The target is a YraN family protein from Levyella: MSTTLQGRNAEQAVAALYQEHGYQILEHNFRSRHGEIDIIAARGQTLHFIEVKARTNKRYAYPQEAVCAWKRRRLSLTALYYLVRHPYLPYAVYLFDVAEVYLQQRRIRVLQNAFPMESSRWMS

The starting binder is a nanobody, numbered sequentially along its chain: QVQLQESGGGLVQAGGSLRLSCAASGRTFSIDMQGWFRKAPGKEREFVAAINWPFDWTYYADSVKGRFAFSRDNAKNTVYLQMNSLKPEDTAVYYCVAMHFRRRKSSGFLLKRYWGQGTQVTVSS

All structures and binding effects described here are computed predictions, with none measured.

## A hydroxyl at 109

What does F109Y do in the binder's CDR3? Computed binding goes down. F109 lies against target L83, Y94 and M117, with a backbone hydrogen bond to Y94. The variant has no reliable pose, so we can only suspect that a hydroxyl suits this greasy spot poorly.

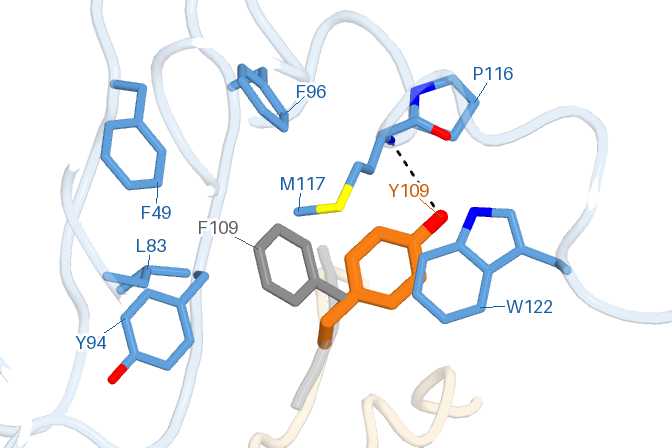
F109Y near target L83, Y94 and M117, with the old side chain gray, the new one orange and target residues blue. Throughout, dashed lines are the polar contacts of just the one model drawn; some don't hold up in repeat predictions, and the text doesn't count them.

## Glutamine and valine in CDR3

What about M99Q/F109V? Predicted binding is reduced. The edits put a polar amide where M99 touches target V84 and remove the ring at 109. Either could cost hydrophobic contact, but the pose is too uncertain to say.

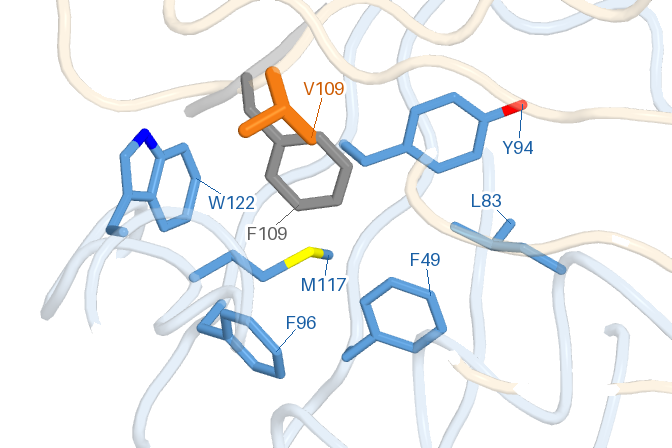
F109V near target L83, Y94 and M117.

## An isomer at 111

Does moving a branch, with L111I in CDR3, matter? Predicted binding is essentially unchanged. Isoleucine meets target L83 and Y94 just as leucine does, and the starting design remains the current lead.

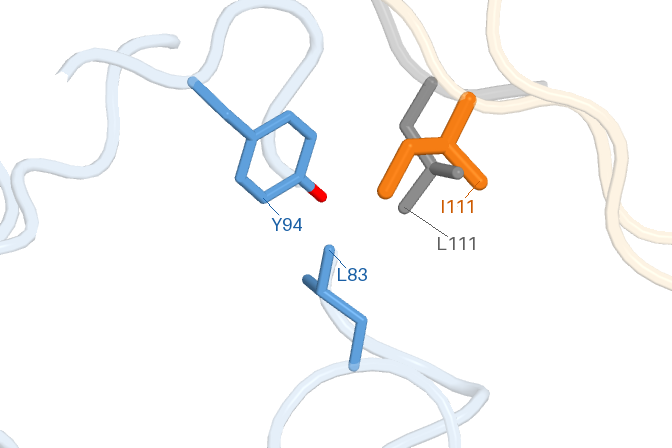
L111I beside target L83 and Y94.

## Leucine and histidine in CDR3

How does F109L/R113H fare? Computed binding drops, and the complex cannot be modelled with confidence. Binder R113 normally hydrogen-bonds to the backbone of target L83 and H86. Histidine may be too short for that, though losing the ring at 109 could also be responsible.

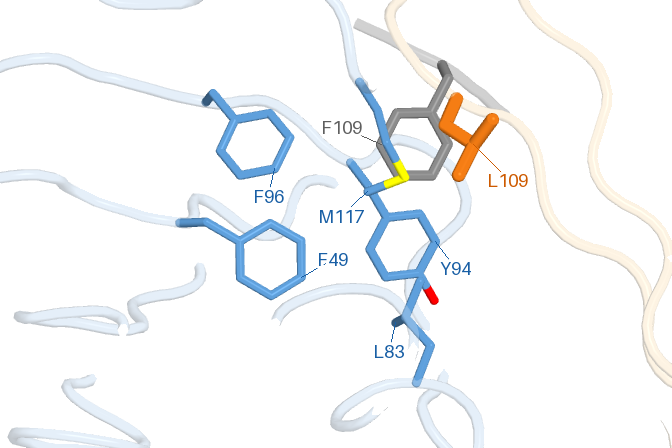
F109L near target F49, L83, Y94 and F96.

## Tyrosines in CDR1 and CDR3

What follows from M33Y/L111Y? Predicted binding is reduced. In the current lead, M33 rests on L80 and V84 of a target helix, and L111 on target L83 and Y94. Rigid rings might crowd either site, but there is no dependable pose to check.

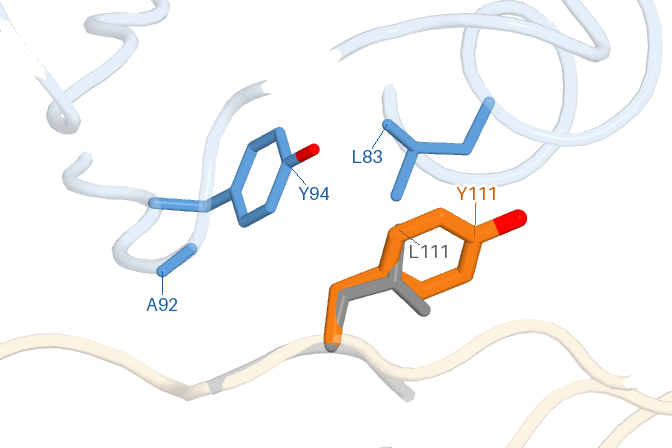
L111Y near target L83, A92 and Y94.

## Larger residues at 50 and 111

And A50Q/L111Y? Computed binding falls sharply, again without a trustworthy pose. Binder A50, in CDR2, touches target V84, where glutamine would add bulk and polarity. The steeper fall casts suspicion on A50Q, but neither edit is tested alone.

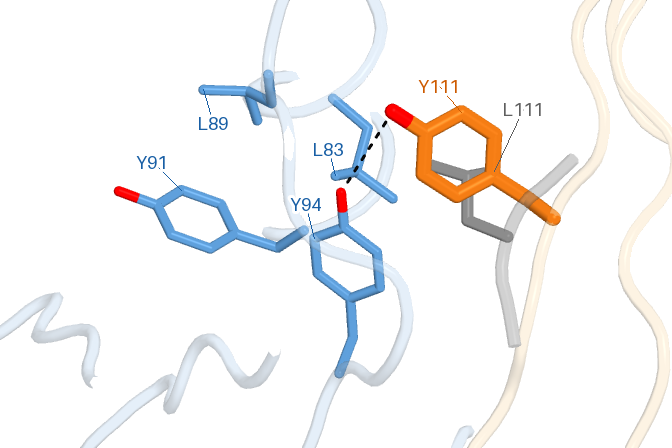
L111Y near target L83, L89 and Y94.

## Aliphatic residues at 50 and 113

What does A50I/R113L bring? Predicted binding goes down. Isoleucine needs more room than alanine beside target V84, and a leucine side chain cannot make arginine's hydrogen bonds. With the pose unresolved, both explanations remain guesses.

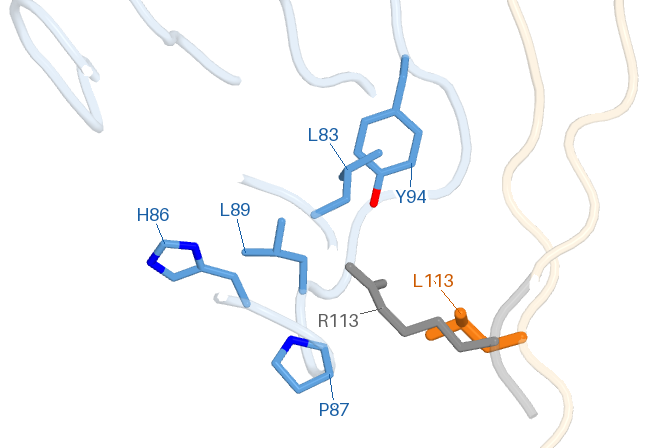
R113L near target L83, H86 and P87.

## The aromatics of CDR2

How does the binder respond to W57Y/Y59N? Computed binding holds about level. Y57 keeps tryptophan's contacts with target H34 and L77 and adds R33. N59 retains target Y81 but gives up R33 and H34, including the hydrogen bond to H34. Gain and loss may offset each other, and the current lead stays.

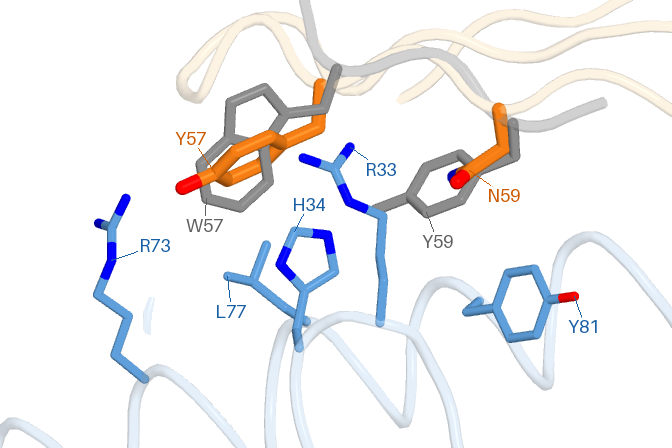
W57Y/Y59N near target R33, H34, L77 and Y81.

## A charge at 107

Does S107R in CDR3 make a difference? Predicted binding is about the same. Serine only grazes target L95 and N113. Arginine extends to A114 and F115, but just as lightly, and the edit is not kept.

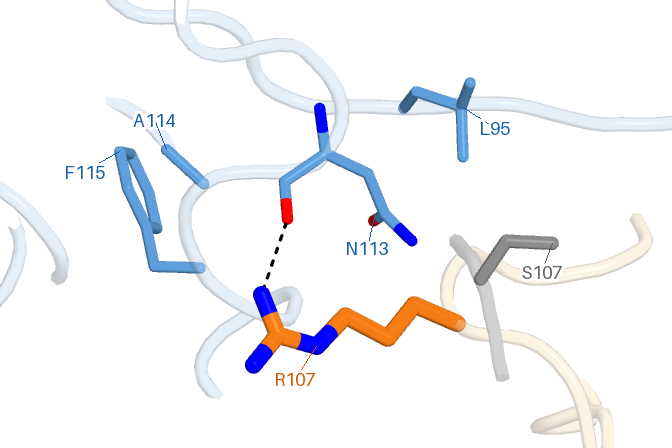
S107R near target L95, N113, A114 and F115.

## An indole at 109

What happens with F109W? Computed binding hardly moves. Tryptophan keeps the backbone bond to target Y94 and the contacts with Y94 and M117, while trading L83 for F49. The site seems to accept a larger aromatic without rewarding it, so F109 stays.

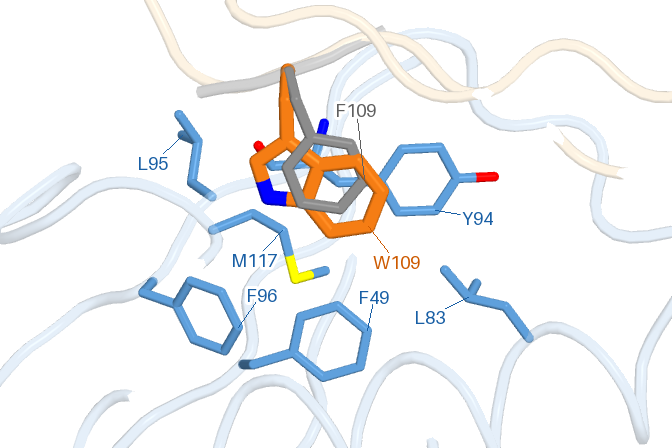
W109 and the original phenylalanine among target F49, L83, Y94 and M117.

## Positions 59 and 106

What do we get from Y59I/S106R? Predicted binding is effectively unchanged, as is the current lead. I59 keeps target Y81 but loses R33 and H34. In CDR3, R106 bonds to target N113 through its backbone just as serine does, so the side chain may matter little.

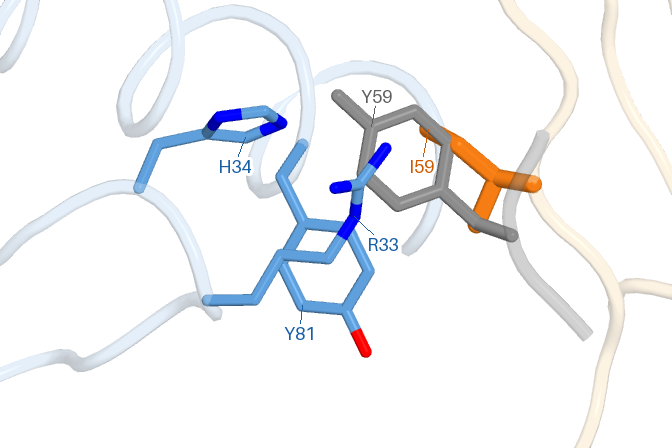
Y59I near target R33, H34 and Y81.

## A charge at 111

What does L111R do? Computed binding goes up, and this variant becomes the current lead. Leucine offers only nonpolar contact with target L83 and Y94. Arginine still leans on Y94, now hydrogen-bonds to it, and also bonds to the backbone of target L83, H86 and L89.

Backbone carbonyls where a helix gives way to a loop often lack partners, and arginine's spread of donors suits them, which probably explains the gain. Binder R113 loses its bonds to L83 and H86 as R111 takes over that role.

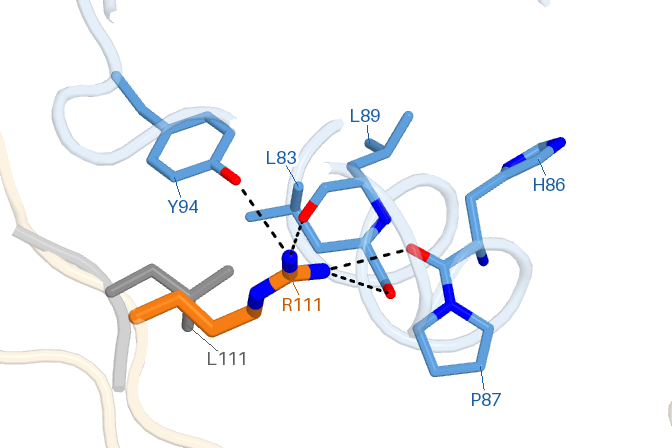
L111R beside target L83, H86, L89 and Y94.

## Positions 54 and 104

How does P54N/R104L compare? Predicted binding is improved, and both edits join the current lead. Neither original residue touches the target consistently. In CDR2, N54 now lies against target W122 and hydrogen-bonds to its backbone, which proline cannot do. In CDR3, L104 makes a hydrophobic contact with target V93. Either edit, or both, could supply the gain.

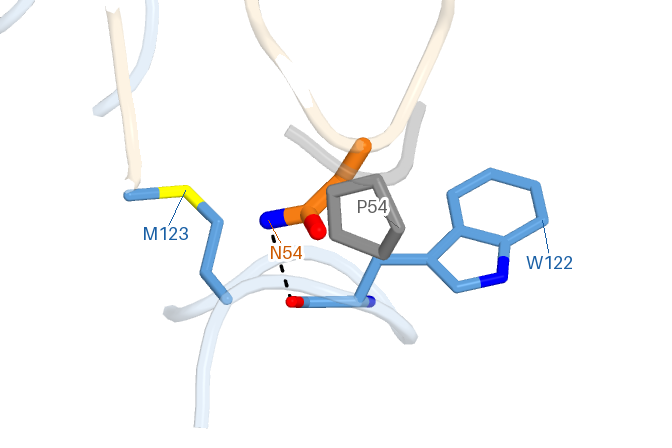
P54N near target W122 and M123.

## Methionines in CDR2

What is the effect of A50M/N54M? Computed binding goes down. M50 still touches target V84. M54 leaves target W122 for M117, S119 and R121, with a backbone bond to S120, while binder Y59 loses its bond to target H34. The rearranged interface apparently fits less well, but we cannot single out one edit.

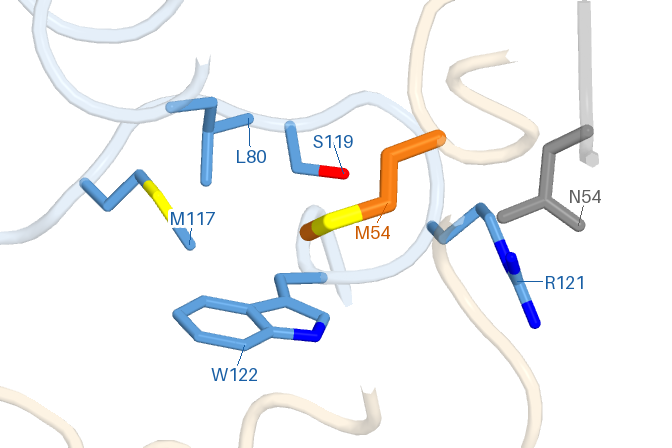
N54M near target M117, S119, R121 and W122, with the old binder laid onto the new pose.

## The phenylalanines of CDR3

What about F101L/F109Y? Predicted binding is reduced. L101 keeps target L80 and L83 and adds M117. In the current lead, F109 nestles among target F49, L83, Y94, F96 and M117. Y109 hydrogen-bonds to the M117 backbone and touches P116, but loses side-chain contact with F49, L83 and Y94. The hydroxyl may draw the ring out of its pocket.

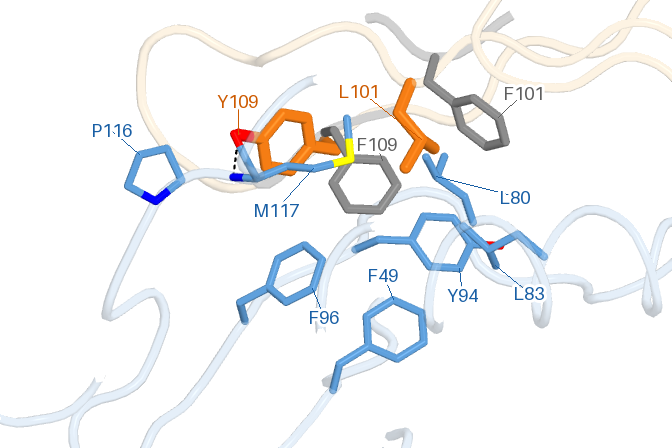
F101L/F109Y among target F49, L80, L83, Y94 and M117.

## Neighbouring tyrosines in CDR3

What does S106Y/S107Y change? Computed binding goes up, and the pair is carried forward. Y106 keeps serine's backbone bond to target N113. Whereas S107 only brushes N113, Y107 spreads across the target loop from N113 through A114 and F115 to P116. That broad ring contact is the likelier cause, although the edits are not separated.

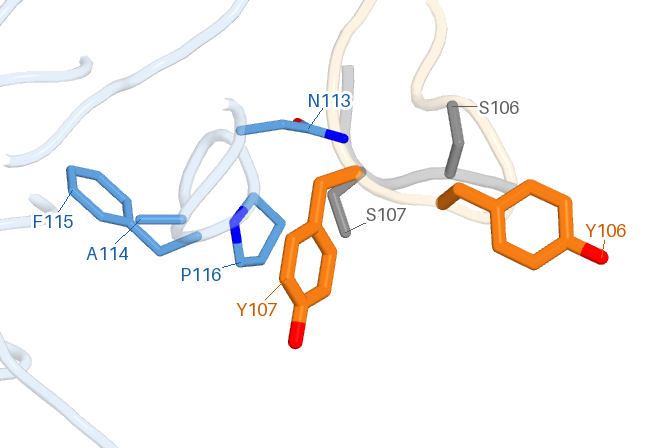
S106Y/S107Y beside target N113, A114, F115 and P116.

## The hydroxyl in a new setting

How does F109Y alone fare in this current lead? Predicted binding is greatly reduced. Tyrosine keeps the backbone bond to target Y94 and bonds to the M117 backbone, but its ring loses F49, L83, Y94 and F96. The extra hydrogen bond seems poor compensation for so much hydrophobic packing.

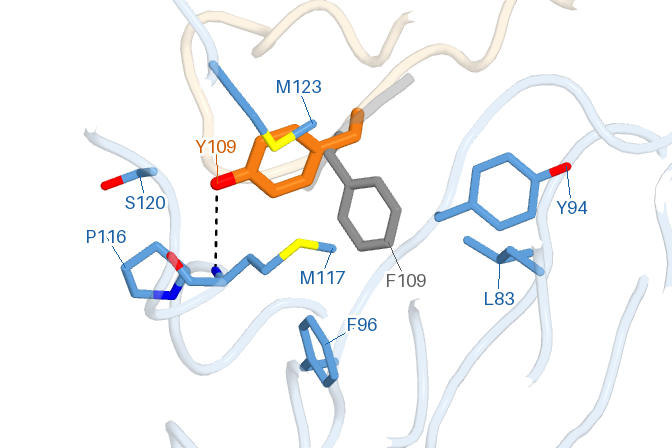
F109Y near target L83, Y94, F96 and M117.

## Serine and methionine in CDR2

What comes of N54S/Y59M? Computed binding drops steeply. In the current lead N54 has shifted to target R121, a contact serine preserves. M59 keeps target Y81 and gains V84 but loses R33 and H34. Binder W57 also loses H34, and T58 its backbone bond to R33. Releasing this target loop may be costly, yet earlier variants tolerate losing Y59's share of it, so the contacts only partly explain the fall.

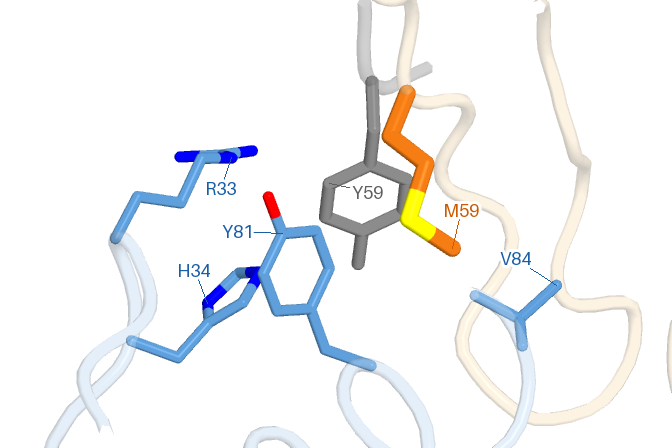
Y59M near target R33, H34, Y81 and V84.

## What this target wants

The best design carries P54N/R104L/S106Y/S107Y/L111R, with a confidently modelled interface and predicted binding far above the start: QVQLQESGGGLVQAGGSLRLSCAASGRTFSIDMQGWFRKAPGKEREFVAAINWNFDWTYYADSVKGRFAFSRDNAKNTVYLQMNSLKPEDTAVYYCVAMHFRRLKYYGFLRKRYWGQGTQVTVSS

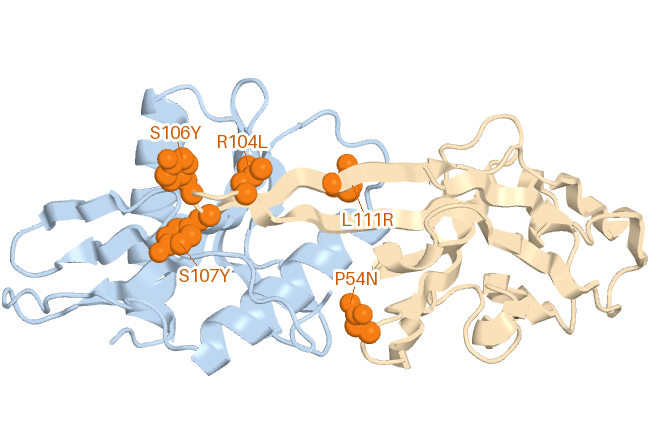
The whole final complex, with the target pale blue, the binder pale orange and side chains that differ from the start as orange spheres.

The predictions favor hydrophobic cover for target L80, L83 and V84, supplied here by binder M33, A50, M99 and F101. They favor phenylalanine at binder 109, filling the pocket around target F49, Y94 and F96, with tryptophan tolerated in the starting design. At binder 111 they favor arginine, donating hydrogen bonds to the target backbone at L83, H86 and L89, with binder R113 alongside.

At the edges, the favored pairs are binder Y106 and Y107 along target N113 to P116, and binder N54 with L104, although the contacts of that second pair vary between models. Binder W57 and Y59 hold the region around target R33 and H34, where some replacements are neutral and none improves predicted binding.

The clearest thing to avoid is tyrosine at binder 109. Aliphatic residues there, tyrosine at 111, larger residues at 50 and replacements for R113 also accompany reduced computed binding, but only in combined edits, so those warnings are less certain.